A helical minibinder against the McjB C-terminal domain-containing protein

The target is a microcin J25-processing protein McjB C-terminal domain-containing protein, and the sequence here may be just one domain of it.

Target sequence: MSAQVTLDERALLPWWRRAVALCAVFAARLLVRLPPGRLRRVLTRVCRGARPAGAESAARAREAVVAVSLRCAGPYCLQRSVATALLCRLSGQWPDWCTGVRTEPFRAHAWVEAEGVPVGEDAAGLRGFRVLLRVSASGRRAG

Starting binder, 64 residues: EDELEELLEYILLYLFNMLEKLEALKEKKGGSEEVDEIIEKLKERAKKLYEKYEEKKEEEEEEE

Backbone model:
């Protein structure tokens, strides 16, 4: 019986990846102070040239953001979604950045999608939401 | 124009987010009867605006 192997499997983020994730979290904190219209415009420009993110890549980015930021692990979904997208952008990718609302109860939420599927969200928790803003990679797949 | 529809989407997002916060604040502090009435009127209008937006989007999809 040995426990040394499990430590390596639990180390999801090397220190340099944690540093990069923190940069994305800080940039997202500044960006979410912008009015939503300006935020959408900035993200649209930032995603230019990026390829659509794969589900695993987007999930890893979201996990990195949550791992380095207690705010992003908690209720600050807007910062989490922006930081996730920015982190993907540093690898040349972009997930669909989404915001939406629901009426029962009245809620607003922000998340990312990859390959048509919300990343890191409970599917039942997104039931009834309508996407209002979506920023998708504008580049071609062959691009 | 597309900018006007874009602005409408932003308005819906702001309105729903503010209503969510107003509901939470009301539950914490309690409110006067007048404030509660205003919040309920806002919720009713927000729901109607959302439904009209949904109808418009469905019509656009059918016309395509």
């Amino acid at each position: 019986m040995s426990a040394q192997v499990t430590l390596d499997e639990r180390a999801l983020l090397p220190w340099w990846r944690r540093a990069v994730a923190l940069c994305a979290v800080f940039a997202a904190r500044l960006l979410v102070r912008l009015p939503p219209g300006r935020l959408r415009r900035v993200l649209t420009r930032v995603c230019r040239g990026a390829r659509p993110a794969g589900a695993e890549s987007a999930a890893r980015a979201r996990e990195a953001v949550v791992a380095v930021s207690l705010r992003c692990a908690g209720p600050y979904c807007l910062q989490r979604s922006v930081a996730t997208a920015l982190l993907c952008r540093l690898s040349g990718q972009w997930p669909d950045w989404c915001t939406g609302v629901r009426t029962e109860p009245f809620r607003a939420h922000a998340w990312v999608e990859a390959e048509g599927v919300p990343v890191g969200e409970d599917a039942a928790g997104l039931r009834g939401f309508r996407v209002l803003l979506r920023v998708s990679a504008s580049g071609r797949r062959a691009g | 124009e597309d900018e006007l529809e874009e602005l409408l989407e932003y308005i819906l997002l702001y309105l729903f987010n503010m209503l969510e916060k107003l509901e939470a604040l009301k539950e914490k502090k309690g409110g006067s009867e007048e404030v509660d009435e205003i919040i309920e009127k806002l919720k009713e209008r927000a729901k109607k605006l959302y439904e009209k937006y949904e109808e418009k989007k469905e019509e656009e999809e059918e016309e395509e």

The starting site spans the target's helical P36, G37 and R40, a strand surface including T99, V101, L132 and L133, and a loop carrying T103, E104 and F106. The binder meets it with two helices. Structures and effects on binding alike come from computation, with nothing measured in the laboratory. Each mutant is made from the running best, initially the starting binder, and every change is to a binder residue.

Mutant 1. In L12F+E54K, the binder replaces a first-helix leucine resting on target L132 and a second-helix glutamate salt-bridged to target R130. Status of the pair: predicted affinity diminished versus the running best. The mutant has no reliable pose, so its contacts are unknown. A lysine facing an arginine could turn attraction into repulsion, but the effects of the two changes cannot be separated.

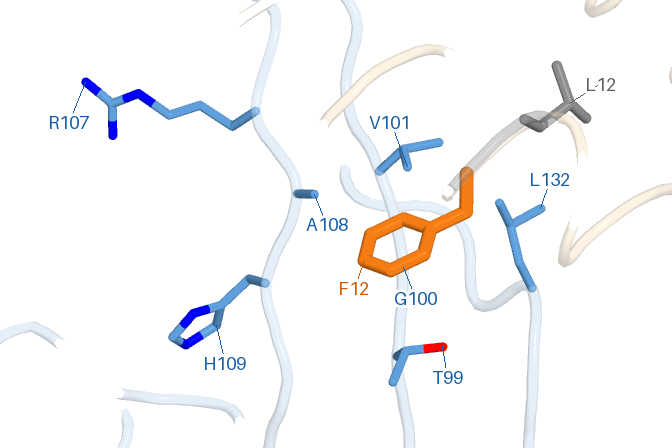
L12F overlaid on the earlier design's pose near target V101 and L132, with the old side chain gray, the new one orange and target residues blue. These views use one predicted model apiece and draw its polar contacts as dashes; only those that persist from model to model count as bonds in the text.

Mutant 2. Y50S+Y53N puts small polar residues in place of two second-helix tyrosines, which lie against target V101 and T103 (Y50) and target L132 (Y53). All told, this variant is predicted to bind the target more weakly. The model cannot place it with confidence. Serine and asparagine are probably too small and polar to cover the nonpolar surface beneath the rings.

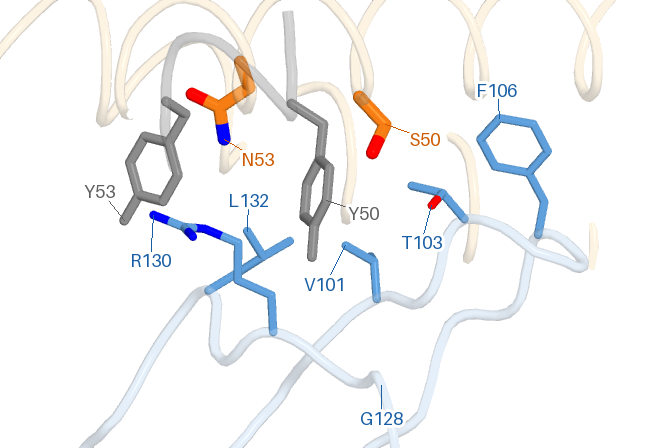
Y50S+Y53N beside target V101, T103 and L132.

Mutant 3. E6Q+N17W alters the first helix, where E6 forms a salt bridge with target R40 and N17 only grazes target A108. Per the model, the pair probably leaves recognition of the target intact. W17 now rests on A108, while Q6 hardly reaches R40, and binder E9 and L13 lose their packing against target L132 and G100, respectively. Gains and losses may cancel, and neither change is kept.

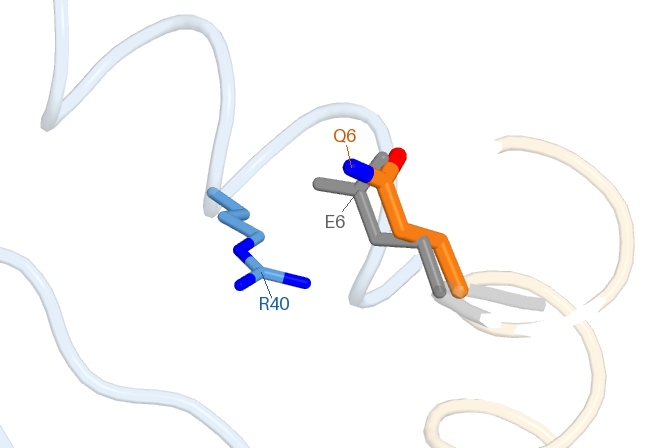
E6Q beside target R40.

Mutant 4. Y10S+Y14L removes two first-helix rings. Y10 lies across target P36, G37, R40 and L133, whereas Y14 has no consistent target partner. Predicted affinity is diminished versus the running best, and no dependable pose emerges. Serine may give up the ring's packing without offering enough in return, although the change at position 14 could also contribute.

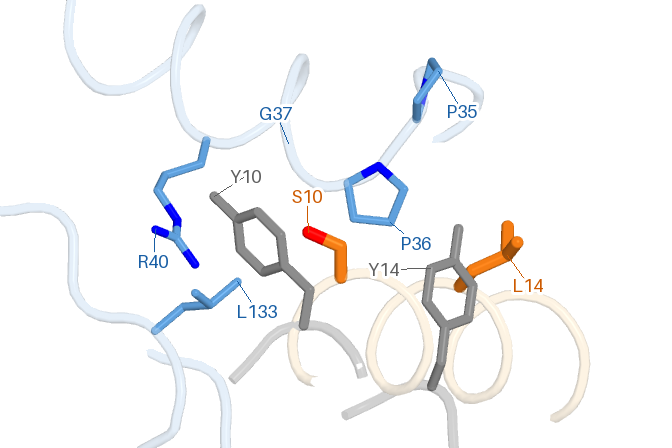
Y10S+Y14L near target P36, G37, R40 and L133.

Mutant 5. E20W+Y50L alters both helices. Binder E20 pairs with target R107 and hydrogen-bonds to the backbone of target A108, while Y50 covers target V101 and T103. All told, the variant is expected to bind about as before. W20 keeps only packing against R107, and L50 only against V101. Binder E9 and Y10 lose some packing, but E6 gains a salt bridge to target R41 and binder K47 settles against target T103 and F106. These gains may offset the losses, and the starting binder stays the running best.

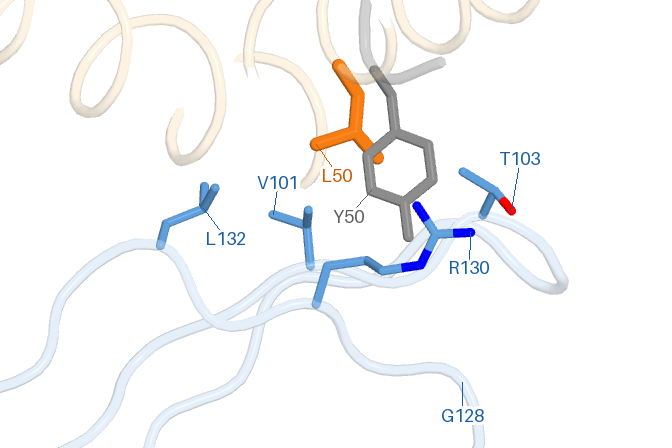
Y50L near target V101, T103 and L132.

Mutant 6. E3K+Y10F reverses a first-helix charge with no regular target contact and removes the hydroxyl from the ring lying on target P36, G37, R40 and L133. Per the model, recognition is probably unaffected. F10 keeps all those partners, suggesting that the hydroxyl matters little, though binder K47 loses its salt bridge to target E104. Neither change is carried forward.

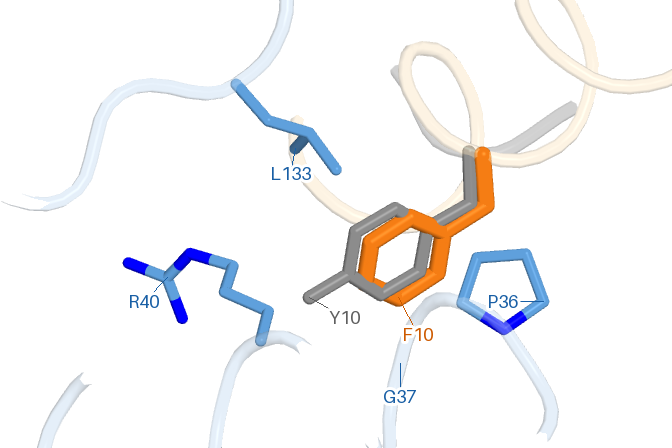
Y10F among target P36, G37, R40 and L133.

Mutant 7. L12D+Y14Q puts an acid in place of the leucine on target L132, and an amide in place of a tyrosine with no lasting target contact. Status of these changes: computed affinity diminished versus the running best. The binder's placement becomes uncertain. A plausible cause is that aspartate must shed water to sit against a nonpolar surface, though Y14Q may share the responsibility.

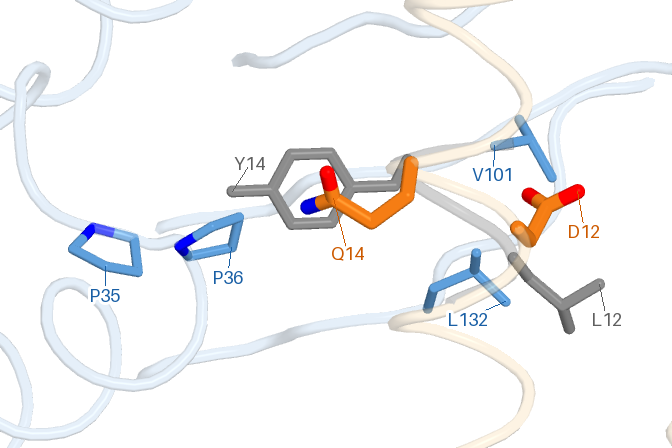
L12D+Y14Q overlaid on the earlier design's pose, near target P36, V101 and L132.

Mutant 8. F16N+L19R replaces two nonpolar residues on the first helix. F16 lies along target V101, R102, T103 and F106, and L19 also touches F106. All told, the variant is modelled as binding more weakly, and it settles into no convincing pose. The likely reason is that an amide and a charged group make poor partners for the hydrocarbon side chains of V101 and F106.

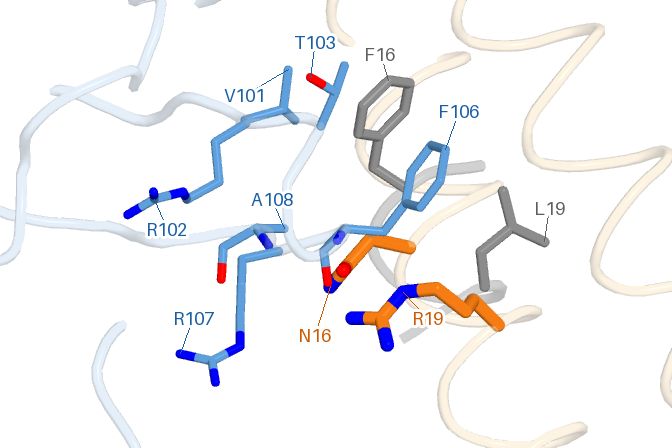
F16N+L19R overlaid on the earlier design's pose, near target V101, T103 and F106.

Mutant 9. Y10D, on its own, swaps the ring covering target P36, G37, R40 and L133 for a short acid. Per the model, Y10D probably enhances recognition of the target, and this mutant becomes the running best. D10 still touches P36 and now hydrogen-bonds to the backbone of G37. Binder E6 gains a salt bridge to target R41 and binder L13 reaches P36, while the bridge from binder K47 to target E104 is lost. Backbone NH groups at the start of a helix lack their usual partners, so a carboxylate plausibly suits this spot, especially with arginines nearby.

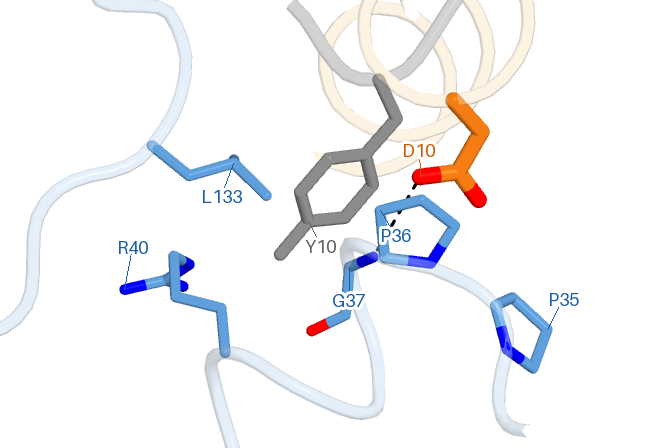
Y10D beside target P36, G37 and R40.

Mutant 10. F16I+E20D replaces the ring lying along target V101 to T103, F106 and R107, and shortens the acid that engages R107 and the backbone of target A108. All told, the variant is predicted to bind far more strongly, and both changes are carried forward. The pose shifts. I16 nestles among target L78, T99, A108 and H109, while D20 touches target Y76 and hydrogen-bonds to the backbone of target C77 and L78. Binder L12 gains target T99 and G100, and binder L13 trades target L132 for W97. Binder L19 leaves F106, and E6 loses target R41. Aspartate appears to cap the start of another target helix while isoleucine fills the neighbouring surface, but neither change can take the credit alone.

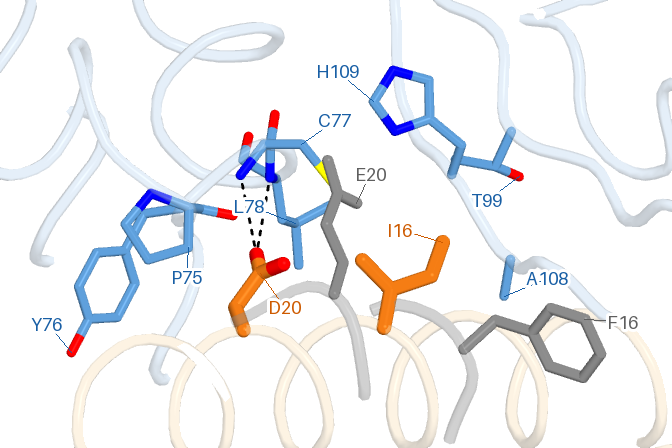
F16I+E20D, with the earlier binder overlaid on the mutant's pose, near target Y76, C77, L78, T99 and A108.

Mutant 11. Y14M+D20E replaces a tyrosine that now rests on target P36 and lengthens the acid bonded to the backbone of target C77 and L78. Predicted affinity is diminished versus the running best. M14 still touches P36, and E20 keeps the backbone bonds and also leans on L78, which binder N17 no longer does. The longer acid may crowd N17 or cost more to hold still, but such similar contacts do not clearly explain the decline.

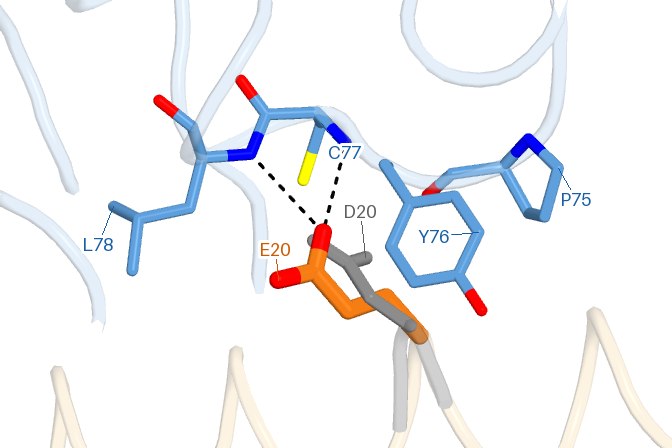
D20E beside target P75, Y76, C77 and L78.

Mutant 12. D10V+Y50D removes one acid and introduces another. Binder D10 now touches target P36 and pairs with target R40, while Y50 covers target V101, T103 and L132 and hydrogen-bonds to target R130. All told, the variant is expected to bind far more weakly, and the model finds no trustworthy arrangement for it. Either change could be responsible, since valine cannot form a salt bridge and aspartate brings charge to a largely nonpolar patch.

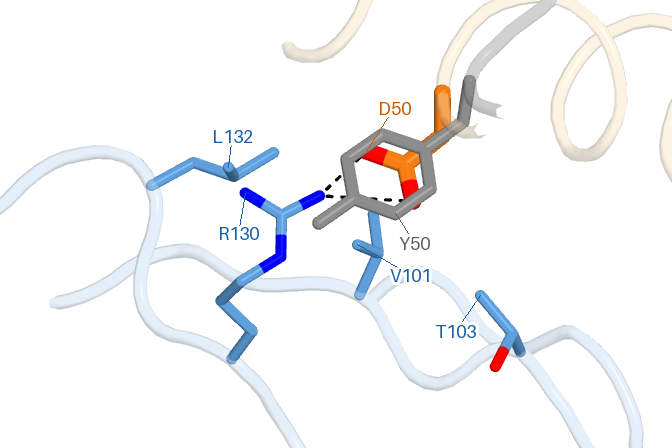
Y50D near target V101, T103, R130 and L132.

Mutant 13. L15W+D20F brings two large aromatics to the first helix. L15 sits against target F106 and A108, and D20 touches target Y76 and holds the backbone of target C77 and L78. Per the model, the pair probably impairs recognition severely, leaving no well-defined pose. Phenylalanine's side chain cannot replace those hydrogen bonds, and tryptophan may be too bulky for the leucine's space.

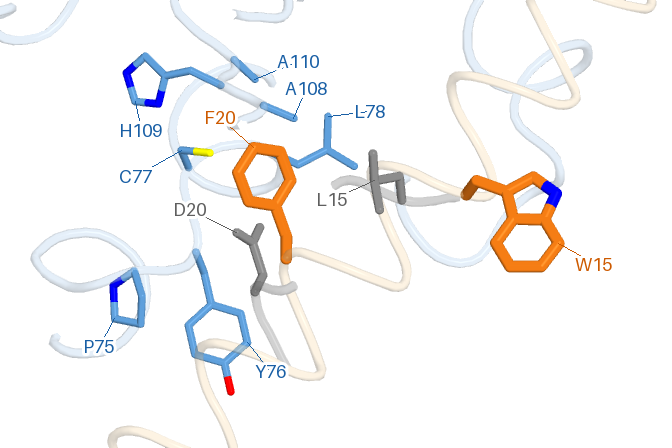
L15W+D20F near target Y76, C77, L78 and A108.

Mutant 14. L12F+L13I reshapes adjacent first-helix leucines. L12 contacts target T99, G100 and L132, and L13 contacts target P36, W97 and L133. Status of L12F+L13I: predicted affinity improved over the running best, so both changes are kept. F12 spans target V101, F106 and L132, while I13 meets target P36, L78 and W97. Binder D20 also reaches target P75, although binder E9 loses its salt bridge to target R40 and L15 leaves target A108. The new shapes probably fit the nonpolar surface more closely. L12F also appears in the unsuccessful first mutant, so its value may depend on the pose or the accompanying change.

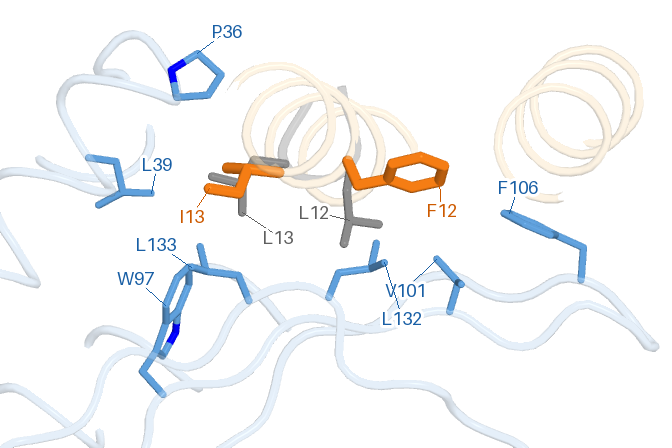
L12F+L13I among target P36, W97, V101, F106 and L132.

Mutant 15. A46G+K52E, on the second helix, removes a methyl group resting on target F106 and reverses a charge with no stable target partner. All told, the variant is computed to bind about the same, and it is not kept. G46 only brushes F106 and E52 finds no partner either, suggesting that the alanine's contact contributes little.

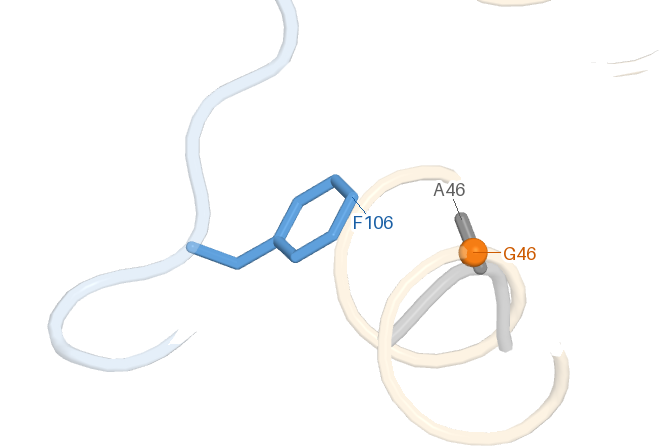
A46G beside target F106.

Mutant 16. A46G+L49I removes the same methyl group from beside target F106 and alters a second-helix leucine that makes no sustained target contact. Per the model, the pair probably leaves recognition intact, and the running best stands. G46 again scarcely meets F106, and I49 stays unengaged. This strengthens the inference that position 46 is peripheral.

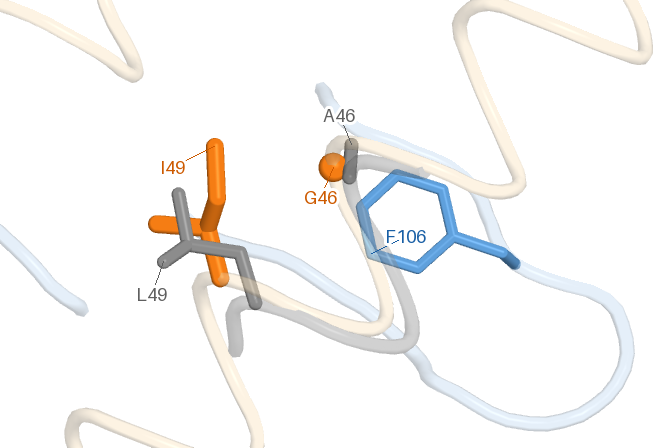
A46G+L49I with target F106.

Mutant 17. I16S+E27K replaces the isoleucine surrounded by target L78, T99, A108, H109 and A110, and a glutamate late in the first helix that touches target P75. Predicted affinity is greatly diminished versus the running best, and the binder can no longer be placed reliably. Serine probably leaves a nonpolar hollow unfilled, though the charge reversal may add to the damage.

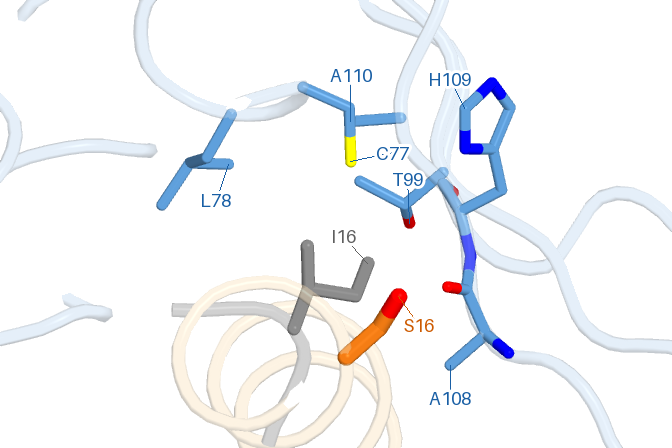
I16S overlaid on the earlier design's pose, among target L78, T99, A108, H109 and A110.

The overall best is mutant 14, which carries Y10D+L12F+L13I+F16I+E20D. It is predicted to bind far more strongly than the starting binder, and its interface is modelled with confidence.

Final binder: EDELEELLEDIFIYLINMLDKLEALKEKKGGSEEVDEIIEKLKERAKKLYEKYEEKKEEEEEEE

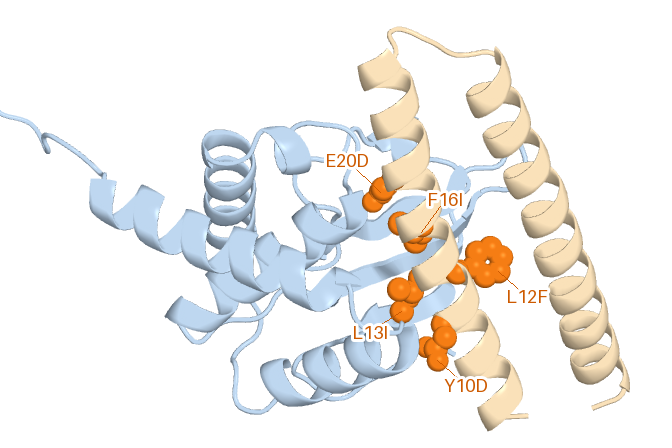
The whole final complex, with the target pale blue, the binder pale orange and the side chains that differ from the start as orange spheres.

For this target, the predictions favor a first helix with a nonpolar centre flanked by short acids. In the centre, binder F12 covers target V101, F106 and L132, I13 meets target P36, L78 and W97, and I16 sits between target L78, T99 and A108 to A110. On the flanks, binder D10 pairs with target R40 and D20 hydrogen-bonds to the backbone of target C77 and L78. Only Y10D is tested alone, so the other choices are supported as pairs.

Around this core, the favored design keeps an aromatic residue at binder position 50, over target V101, T103 and L132. It also matches charges at the rim: binder E6 with target R40 and R141, binder E9 with R141, binder E54 with target R130, and binder K47 with target E104. Binder positions 3, 46, 49 and 52 appear to tolerate the changes tried.

With the same caution about paired changes, the predictions argue against small polar or charged side chains at binder positions 12, 16 and 50, serine or valine at 10, and lysine at 54. Once D20 engages the backbone of target C77 and L78, they also disfavor lengthening that acid, or making it aromatic alongside a bulkier residue at position 15.